# Designing a minibinder for a dihydroneopterin aldolase/epimerase domain

An exposed beta strand poses an awkward chemical problem. Its backbone offers hydrogen bonds, but water already satisfies them, so a binder has to replace that water while also suiting the side chains nearby. On this target, a dihydroneopterin aldolase/epimerase domain-containing protein from unclassified Alphaproteobacteria, those neighbours range from small alanines and valines to bulky tryptophans and charges of both signs.

Target sequence: MSYPAFYLVRISGIETDASIGIHGFEQAARQRLMVSVTLMVQPPTGPDDIASVVDYDFVREGVLAMVGARHFNLQEVLCGEILDLCLRQTGVLGAVVQTDKPDVYPRVAGVACRMGRLGHALGGFPWWTLPV

Starting 94-residue minibinder: MKKSVSYRKGNRKILVERIENPEDPDDDLIQVSIGVLDDEDEKLEVEYEILLEVKNIKDVDDVPIEEFLESFLIENAEEKVKEIEKLLKELLES

A model of the two together, with the target as the first chain:
Amino acid sequence: MSYPAFYLVRISGIETDASIGIHGFEQAARQRLMVSVTLMVQPPTGPDDIASVVDYDFVREGVLAMVGARHFNLQEVLCGEILDLCLRQTGVLGAVVQTDKPDVYPRVAGVACRMGRLGHALGGFPWWTLPV
Amino acid sequence: MKKSVSYRKGNRKILVERIENPEDPDDDLIQVSIGVLDDEDEKLEVEYEILLEVKNIKDVDDVPIEEFLESFLIENAEEKVKEIEKLLKELLES
Repeated sequence: MSYPAFYLVRISGIETDASIGIHGFEQAARQRLMVSVTLMVQPPTGPDDIASVVDYDFVREGVLAMVGARHFNLQEVLCGEILDLCLRQTGVLGAVVQTDKPDVYPRVAGVACRMGRLGHALGGFPWWTLPV
Repeated sequence: MKKSVSYRKGNRKILVERIENPEDPDDDLIQVSIGVLDDEDEKLEVEYEILLEVKNIKDVDDVPIEEFLESFLIENAEEKVKEIEKLLKELLES
């Protein structure tokens, strides 16, 4: 079984100040939320030409804008919206996102949600095996 | 201690694993994978993963499990929370 060619782009550890969670203190104040994204991207179609390369700046900019726009009760809802953003970008064949609350529990380094989504070309690919 | 424990109901599966944290080798990573099985191949198609990173595996006992899991509940929340909590205890007891 073969998949079309792709390569990975990792945007790791986007630090945000998020309004996220179901507890009263979480709804009243922002907390640190680390966001990591791995994109599965189609290769460039020609020689070294910026027009043929996927521009990854949308990830950081989109994540920051999305987190700043409203409160999220659940990490997986935010993950789903980030995946939607990624899959709308031309050239992205799939994505994996992780959100991580590093400060929510004592002695716990983090509590994270990881989700993946595939476009048609990569349907069935085991995204959970990819790094974030 | 076991490396993994799981629960199945029909084609649905919850898998709890203790794995090495590639970002920090001094930390343990507990990964909860929730998904459905392909009936013919019994391969798990993961819907989402929940990750808990700790320095000492016993620190998981101090996490208020219901609060931890409520932030990740998508569907059939109460039942999934109970099963995940049960699997975490089983993982830690071995």

In the starting model, the binder's fourth strand pairs with the target's backbone between Ala109 and Arg114. The loop and first helix that follow reach target Arg107, Tyr105 and Glu76.

Every structure here is computed, and every verdict on binding is a prediction from a modelled interface, not a measurement. Each round makes one or more swaps in the incumbent, the best design so far.

1. What does L52A do in the binder's fourth strand? Result: The modelled interaction gets weaker, and the starting design stays. Leu52 rests against target Val108, whereas the alanine variant has no reliable pose. Shortening the side chain probably removes useful hydrophobic contact beside the paired strands.

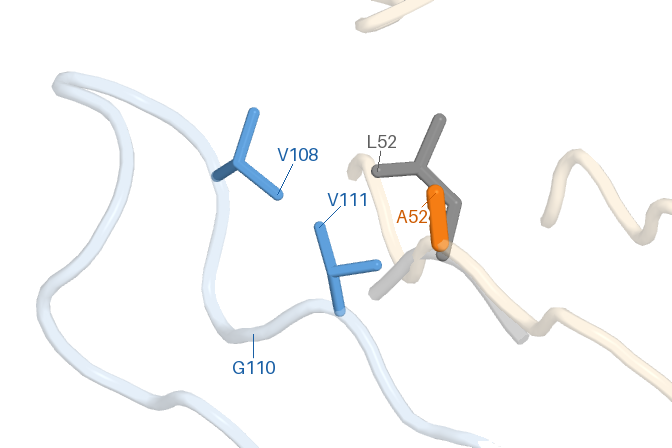
L52A beside target Val108, Gly110 and Val111, with the old side chain gray, the new one orange and target residues blue. Only one of the repeated predictions is pictured each time, with dashes for its possible hydrogen bonds; the description keeps to bonds found in a majority of the models.

2. How do D27G in a loop, I50V in the fourth strand and F68R in the first helix fare together? Result: The modelled interaction is much weaker, so none is kept. Binder Phe68 lies against target Tyr105 and Val111, Ile50 grazes target Ala112, and Asp27 has no lasting contact. Putting a charge in place of the phenyl ring is a plausible cause, but the variant cannot be placed confidently and the swaps are not separated.

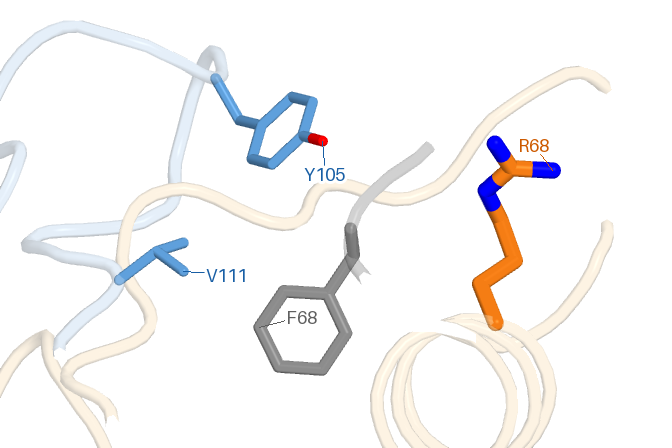
F68R near target Tyr105 and Val111, with the variant laid onto the earlier pose.

3. What if E53R reverses a charge on the fourth strand? Result: The modelled interaction gets stronger, making this the incumbent. Both residues form the same backbone hydrogen bonds with target Ala109 and Gly110, so the local contacts do not explain the gain. Further along the binder, Pro64 moves from target Tyr105 to Val108, Val63 leaves Tyr105, and Glu67 trades target His23 for Tyr105.

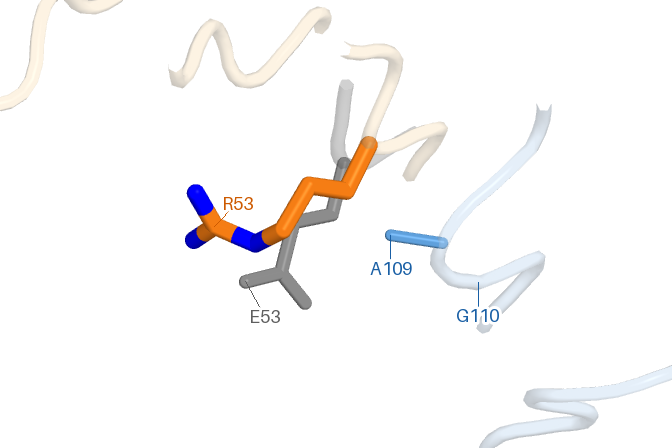
E53R beside target Ala109 and Gly110.

4. What happens with L73P, in the loop after the first helix? Result: The modelled interaction weakens, and leucine stays. Leu73 touches target Leu74 and hydrogen-bonds through its backbone to target Glu76. Proline sits against Glu76 but loses that bond, probably because it has no backbone NH to donate.

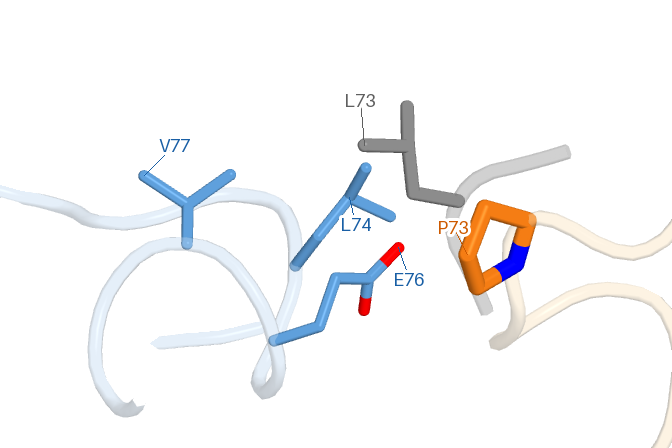
L73P with target Leu74, Glu76 and Val77.

5. Does V81Y in the second helix make a difference? Result: The modelled interaction is about the same, and the incumbent stands. Neither valine nor tyrosine keeps a steady hold on the target from this position.

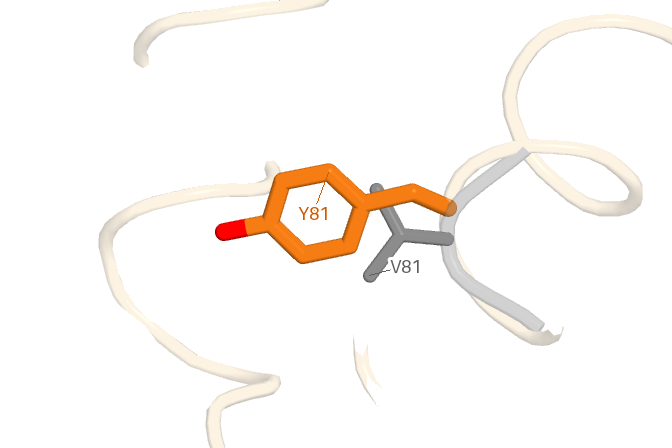
V81Y, with no target residue close enough to draw.

6. What comes of V54Y in the fourth strand, with N56I and D61K in the following loop? Result: A weaker modelled interaction, so all three are dropped. Val54 only brushes target Arg107 and Val108, while Tyr54 presses on Val108. Binder Ile56 now skims Arg107, and position 61 stays out of contact. Meanwhile binder Glu67 loses target Tyr105 as Pro64 returns to it, suggesting that the swaps disturb the neighbouring loop and helix.

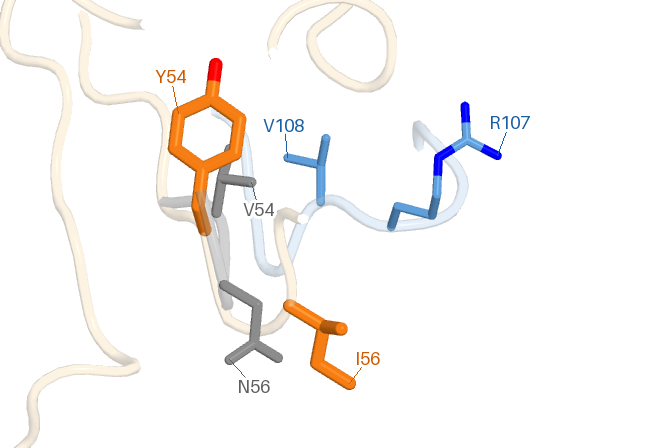
V54Y and N56I near target Arg107 and Val108.

7. How does I50N, a polar swap in the fourth strand, play out? Result: The modelled interaction strengthens, and Asn50 joins Arg53 in the incumbent. Isoleucine hardly reaches target Ala112, but asparagine hydrogen-bonds to target Glu76. An amide is a good donor to a carboxylate, which may explain the gain. Binder Lys55 also pairs backbones with target Arg107, and binder Leu29 meets Ala109, although some contacts with target Arg114 and Tyr105 go.

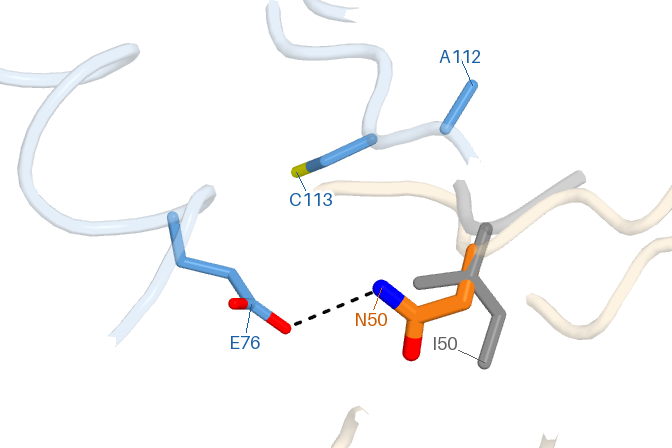
I50N with target Glu76, Ala112 and Cys113.

8. What does V81Y do in this new background? Result: The modelled interaction becomes much weaker, and Val81 stays. Position 81 still has no steady target contact, yet binder Lys55 loses its backbone bond to target Arg107, and binder Val46 its bond to Trp127, while other bonds form. The effect seems indirect, and the contacts do not show why it differs from round 5.

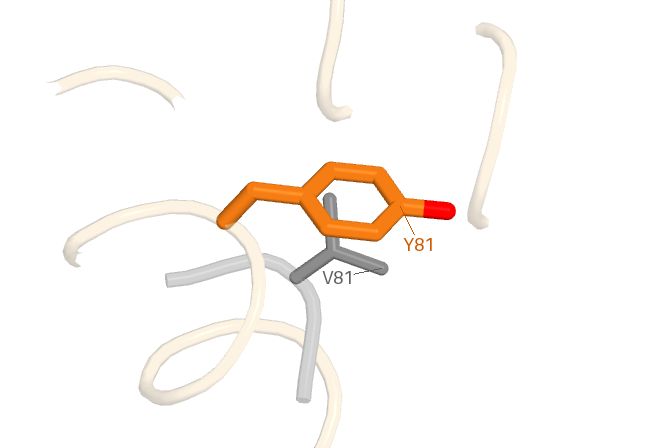
V81Y with the old binder laid onto the new pose and no target residue close enough to draw.

9. And V54Y by itself? Result: This swap greatly weakens the modelled interaction and is discarded. Val54 lightly touches target Arg107, Val108 and Ala109, and with tyrosine no dependable pose emerges. The ring found room in round 6, but it may be hard to accommodate now that neighbouring Lys55 pairs with the target.

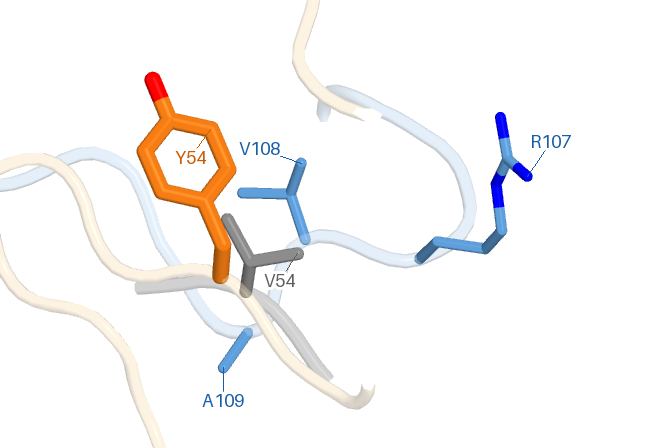
V54Y beside target Arg107, Val108 and Ala109.

10. What if V54Y comes with A77I and V81Y in the second helix? Result: The modelled interaction is again far weaker, leaving the incumbent in place. Neither Ala77 nor Val81 normally holds the target, and the variant's placement is uncertain. The bulkier helix residues evidently do not make up for Tyr54.

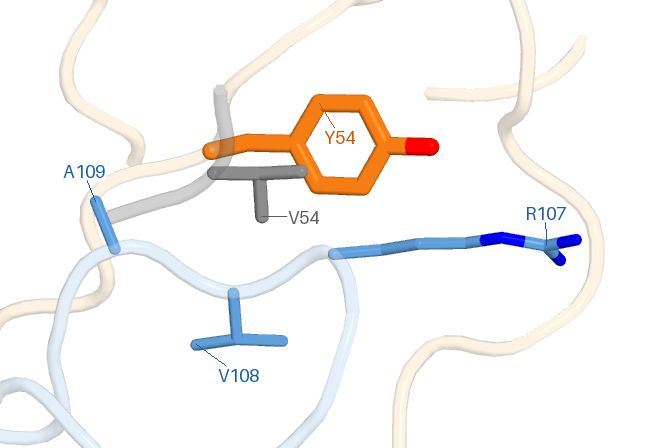
The V54Y swap with target Arg107, Val108 and Ala109.

11. How does an aromatic swap in the fourth strand, R53W, fare? Result: The modelled interaction weakens sharply, so arginine stays. In the current incumbent, Arg53 forms a salt bridge with target Asp100 on top of its backbone bonds to Ala109 and Gly110. Tryptophan adds bulk and cannot supply that charge, either of which could explain why no convincing pose is found.

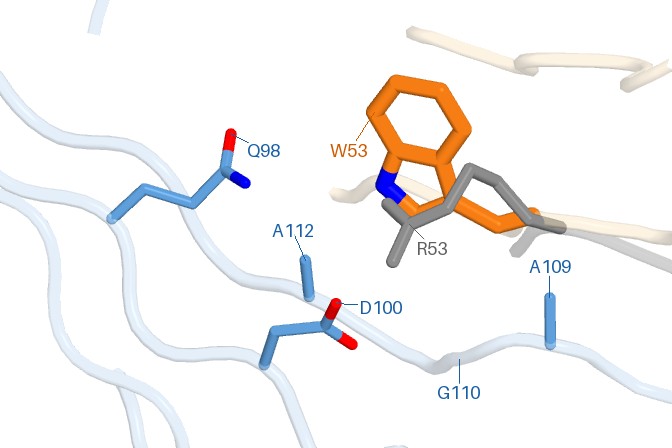
R53W among target Gln98, Asp100, Ala109, Gly110 and Ala112.

12. What about L37F in the third strand, together with V54Y and V81Y? Result: A much weaker modelled interaction, and nothing carries forward. Binder Leu37 has no regular contact with the target, and the variant has no trustworthy pose. Each of the other swaps is already costly alone in this background, so little can be learned about Phe37.

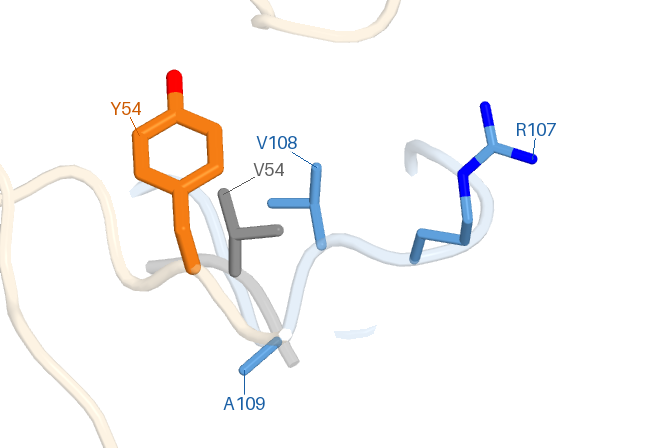
V54Y near target Arg107, Val108 and Ala109.

13. What does P64W do in the loop before the first helix? Result: The modelled interaction gets far weaker, and proline is retained. Pro64 nestles against target Val108, while the tryptophan variant cannot be positioned reliably. A compact ring that also restrains the loop probably suits this spot better than a large indole.

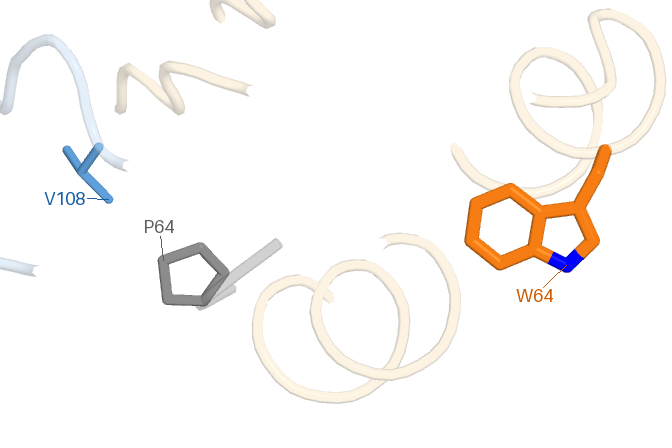
P64W beside target Val108, with the variant laid onto the earlier pose.

14. How do L52F in the fourth strand, K55Y just beyond it and E70Q in the first helix combine? Result: They make the modelled interaction much weaker and are set aside. Binder Leu52 contacts target Val108, Lys55 lies along target Arg107 and Ala109, and Glu70 grazes target Ile22. The new aromatic rings may crowd the end of the strand, though there is no firm pose to confirm it.

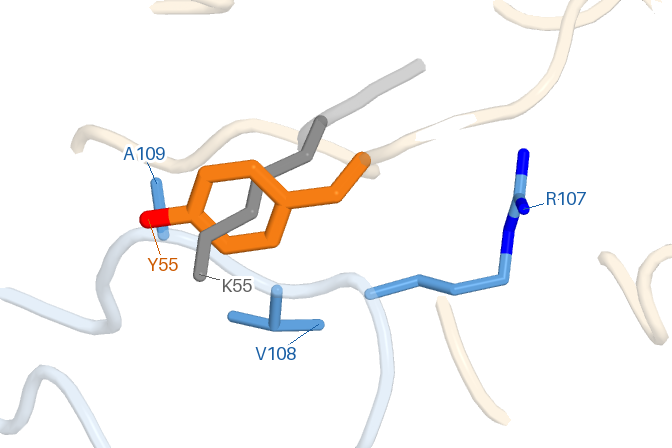
K55Y near target Arg107, Val108 and Ala109, with the variant laid onto the earlier pose.

15. What follows from V46W and E47R in the fourth strand, plus F72Y in the first helix? Result: The modelled interaction weakens greatly, and the incumbent holds. Trp46 still meets target Trp127 and Trp128 but lacks valine's backbone bond, while position 47 remains marginal. Binder Phe72 fits against target Gln75, Glu76, Val111 and Ala112, whereas Tyr72 only brushes Val111. The added hydroxyl may fit poorly there, although it is not tested alone.

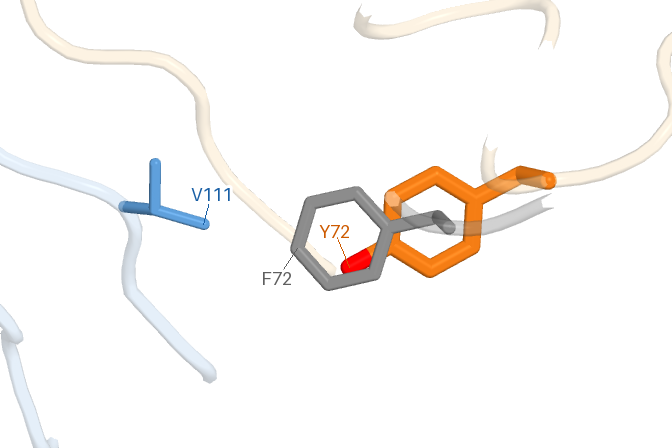
F72Y near target Val111, with the old binder laid onto the new pose.

16. What is the effect of L29M in the third strand, V54H in the fourth and S71Q in the first helix? Result: The modelled interaction is far weaker, so none is adopted. Met29 keeps leucine's contact with target Ala109, and His54 engages target Arg107 and Val108 more closely than valine does. Gln71 retains serine's hydrogen bond to target Tyr105 and adds bonds to His23 and Lys101. Binder Lys55 stops resting on Arg107, but the mostly richer contacts do not explain so large a loss.

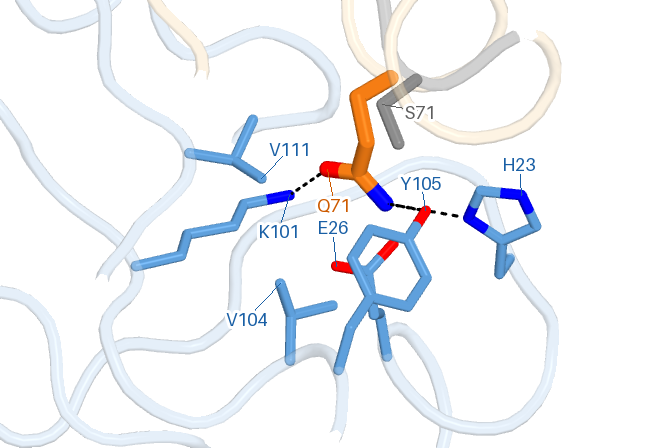
S71Q with target residues including His23, Lys101, Tyr105 and Val111.

17. Where do V46M and Y48R in the fourth strand lead, alongside F68A in the first helix? Result: To a much weaker modelled interaction, with the incumbent unchanged. Binder Val46 sits against target Trp127 and Trp128, Tyr48 against target Glu76 and Met115, and Phe68 now only skims target Val111. Lost packing is a reasonable guess, but the variant's pose is too uncertain to assign blame.

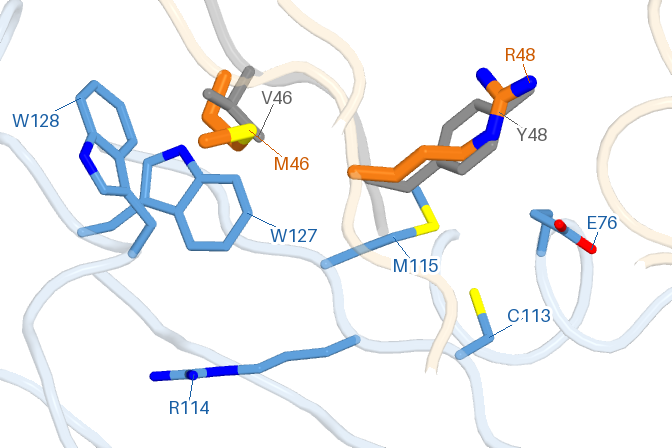
Y48R and V46M with target residues including Glu76, Met115, Trp127 and Trp128.

18. What happens with L44E in a loop, plus E47L and R53K in the fourth strand? Result: The modelled interaction gets stronger, and all three enter the incumbent. Lys53 preserves the salt bridge to target Asp100 and the backbone pairing, and adds close contact with target Ala109 and Gly110. Before and after, position 44 only grazes target Trp128, as position 47 does Met115, Gly116 and Trp127. Lysine's fit may help, but the gain belongs to the set.

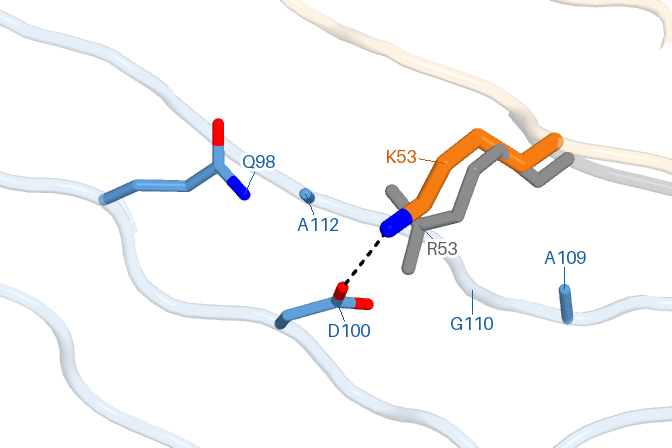
R53K among target Gln98, Asp100, Ala109, Gly110 and Ala112.

19. How do N50S and L51M in the fourth strand fare with I57V in the next loop? Result: The modelled interaction becomes much weaker, and the swaps are dropped. Ser50 lacks asparagine's hydrogen bond to target Glu76, perhaps because it is too short. Met51 keeps its hold on target Ala112 and also reaches Gln98 and Arg114, while Val57 loses a faint contact with target Arg107. The missing hydrogen bond is a likely contributor, in line with round 7.

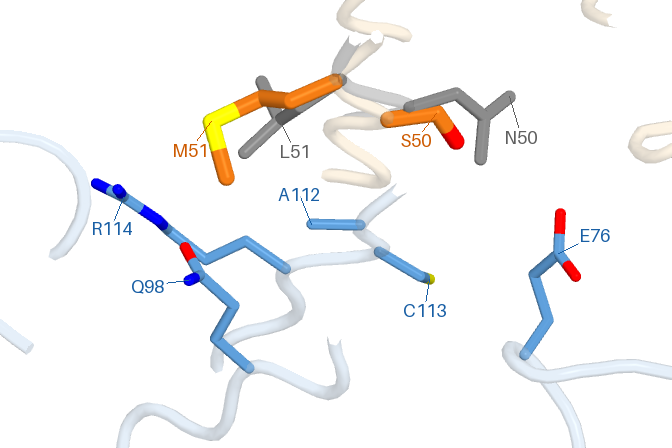
L51M and N50S with target Glu76, Gln98, Ala112, Cys113 and Arg114.

The best design overall comes from round 18. It differs from the start by L44E, E47L, I50N and E53K, and its modelled interaction is much stronger, with a confidently predicted interface.

Final sequence: MKKSVSYRKGNRKILVERIENPEDPDDDLIQVSIGVLDDEDEKEEVLYENLLKVKNIKDVDDVPIEEFLESFLIENAEEKVKEIEKLLKELLES

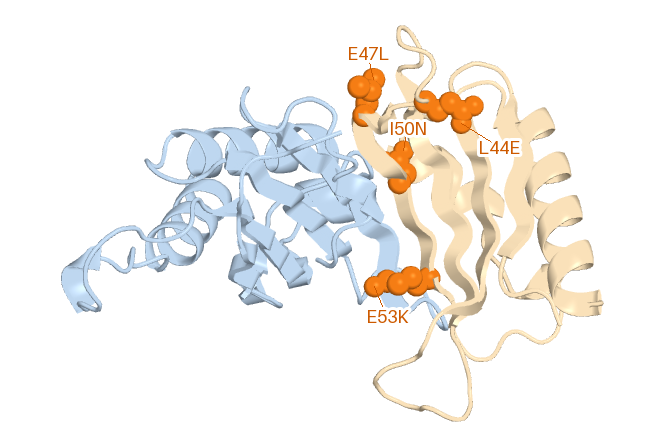
The whole final complex, with the target pale blue, the binder pale orange and side chains that differ from the start as orange spheres.

The predictions favor a binder strand whose backbone pairs with the target from Arg107 to Arg114, through binder positions 49, 51, 53 and 55. Along it, they favor asparagine at 50 for target Glu76 and a positive side chain at 53 for target Asp100. The best model also has acidic residues at 49 and 62 facing target Arg114 and Arg107, though neither is varied here.

Around that strand, the models prefer leucine at 52 and proline at 64 against target Val108, and a small valine at 54. Binder Val46, Tyr48 and Phe72 supply further packing and look worth keeping, on the less direct evidence of combined swaps. The predictions argue against large rings at 53, 54 and 64, alanine at 52 and proline at 73. They also urge caution with tyrosine at 81, which is harmless in one background and costly in another without any steady target contact.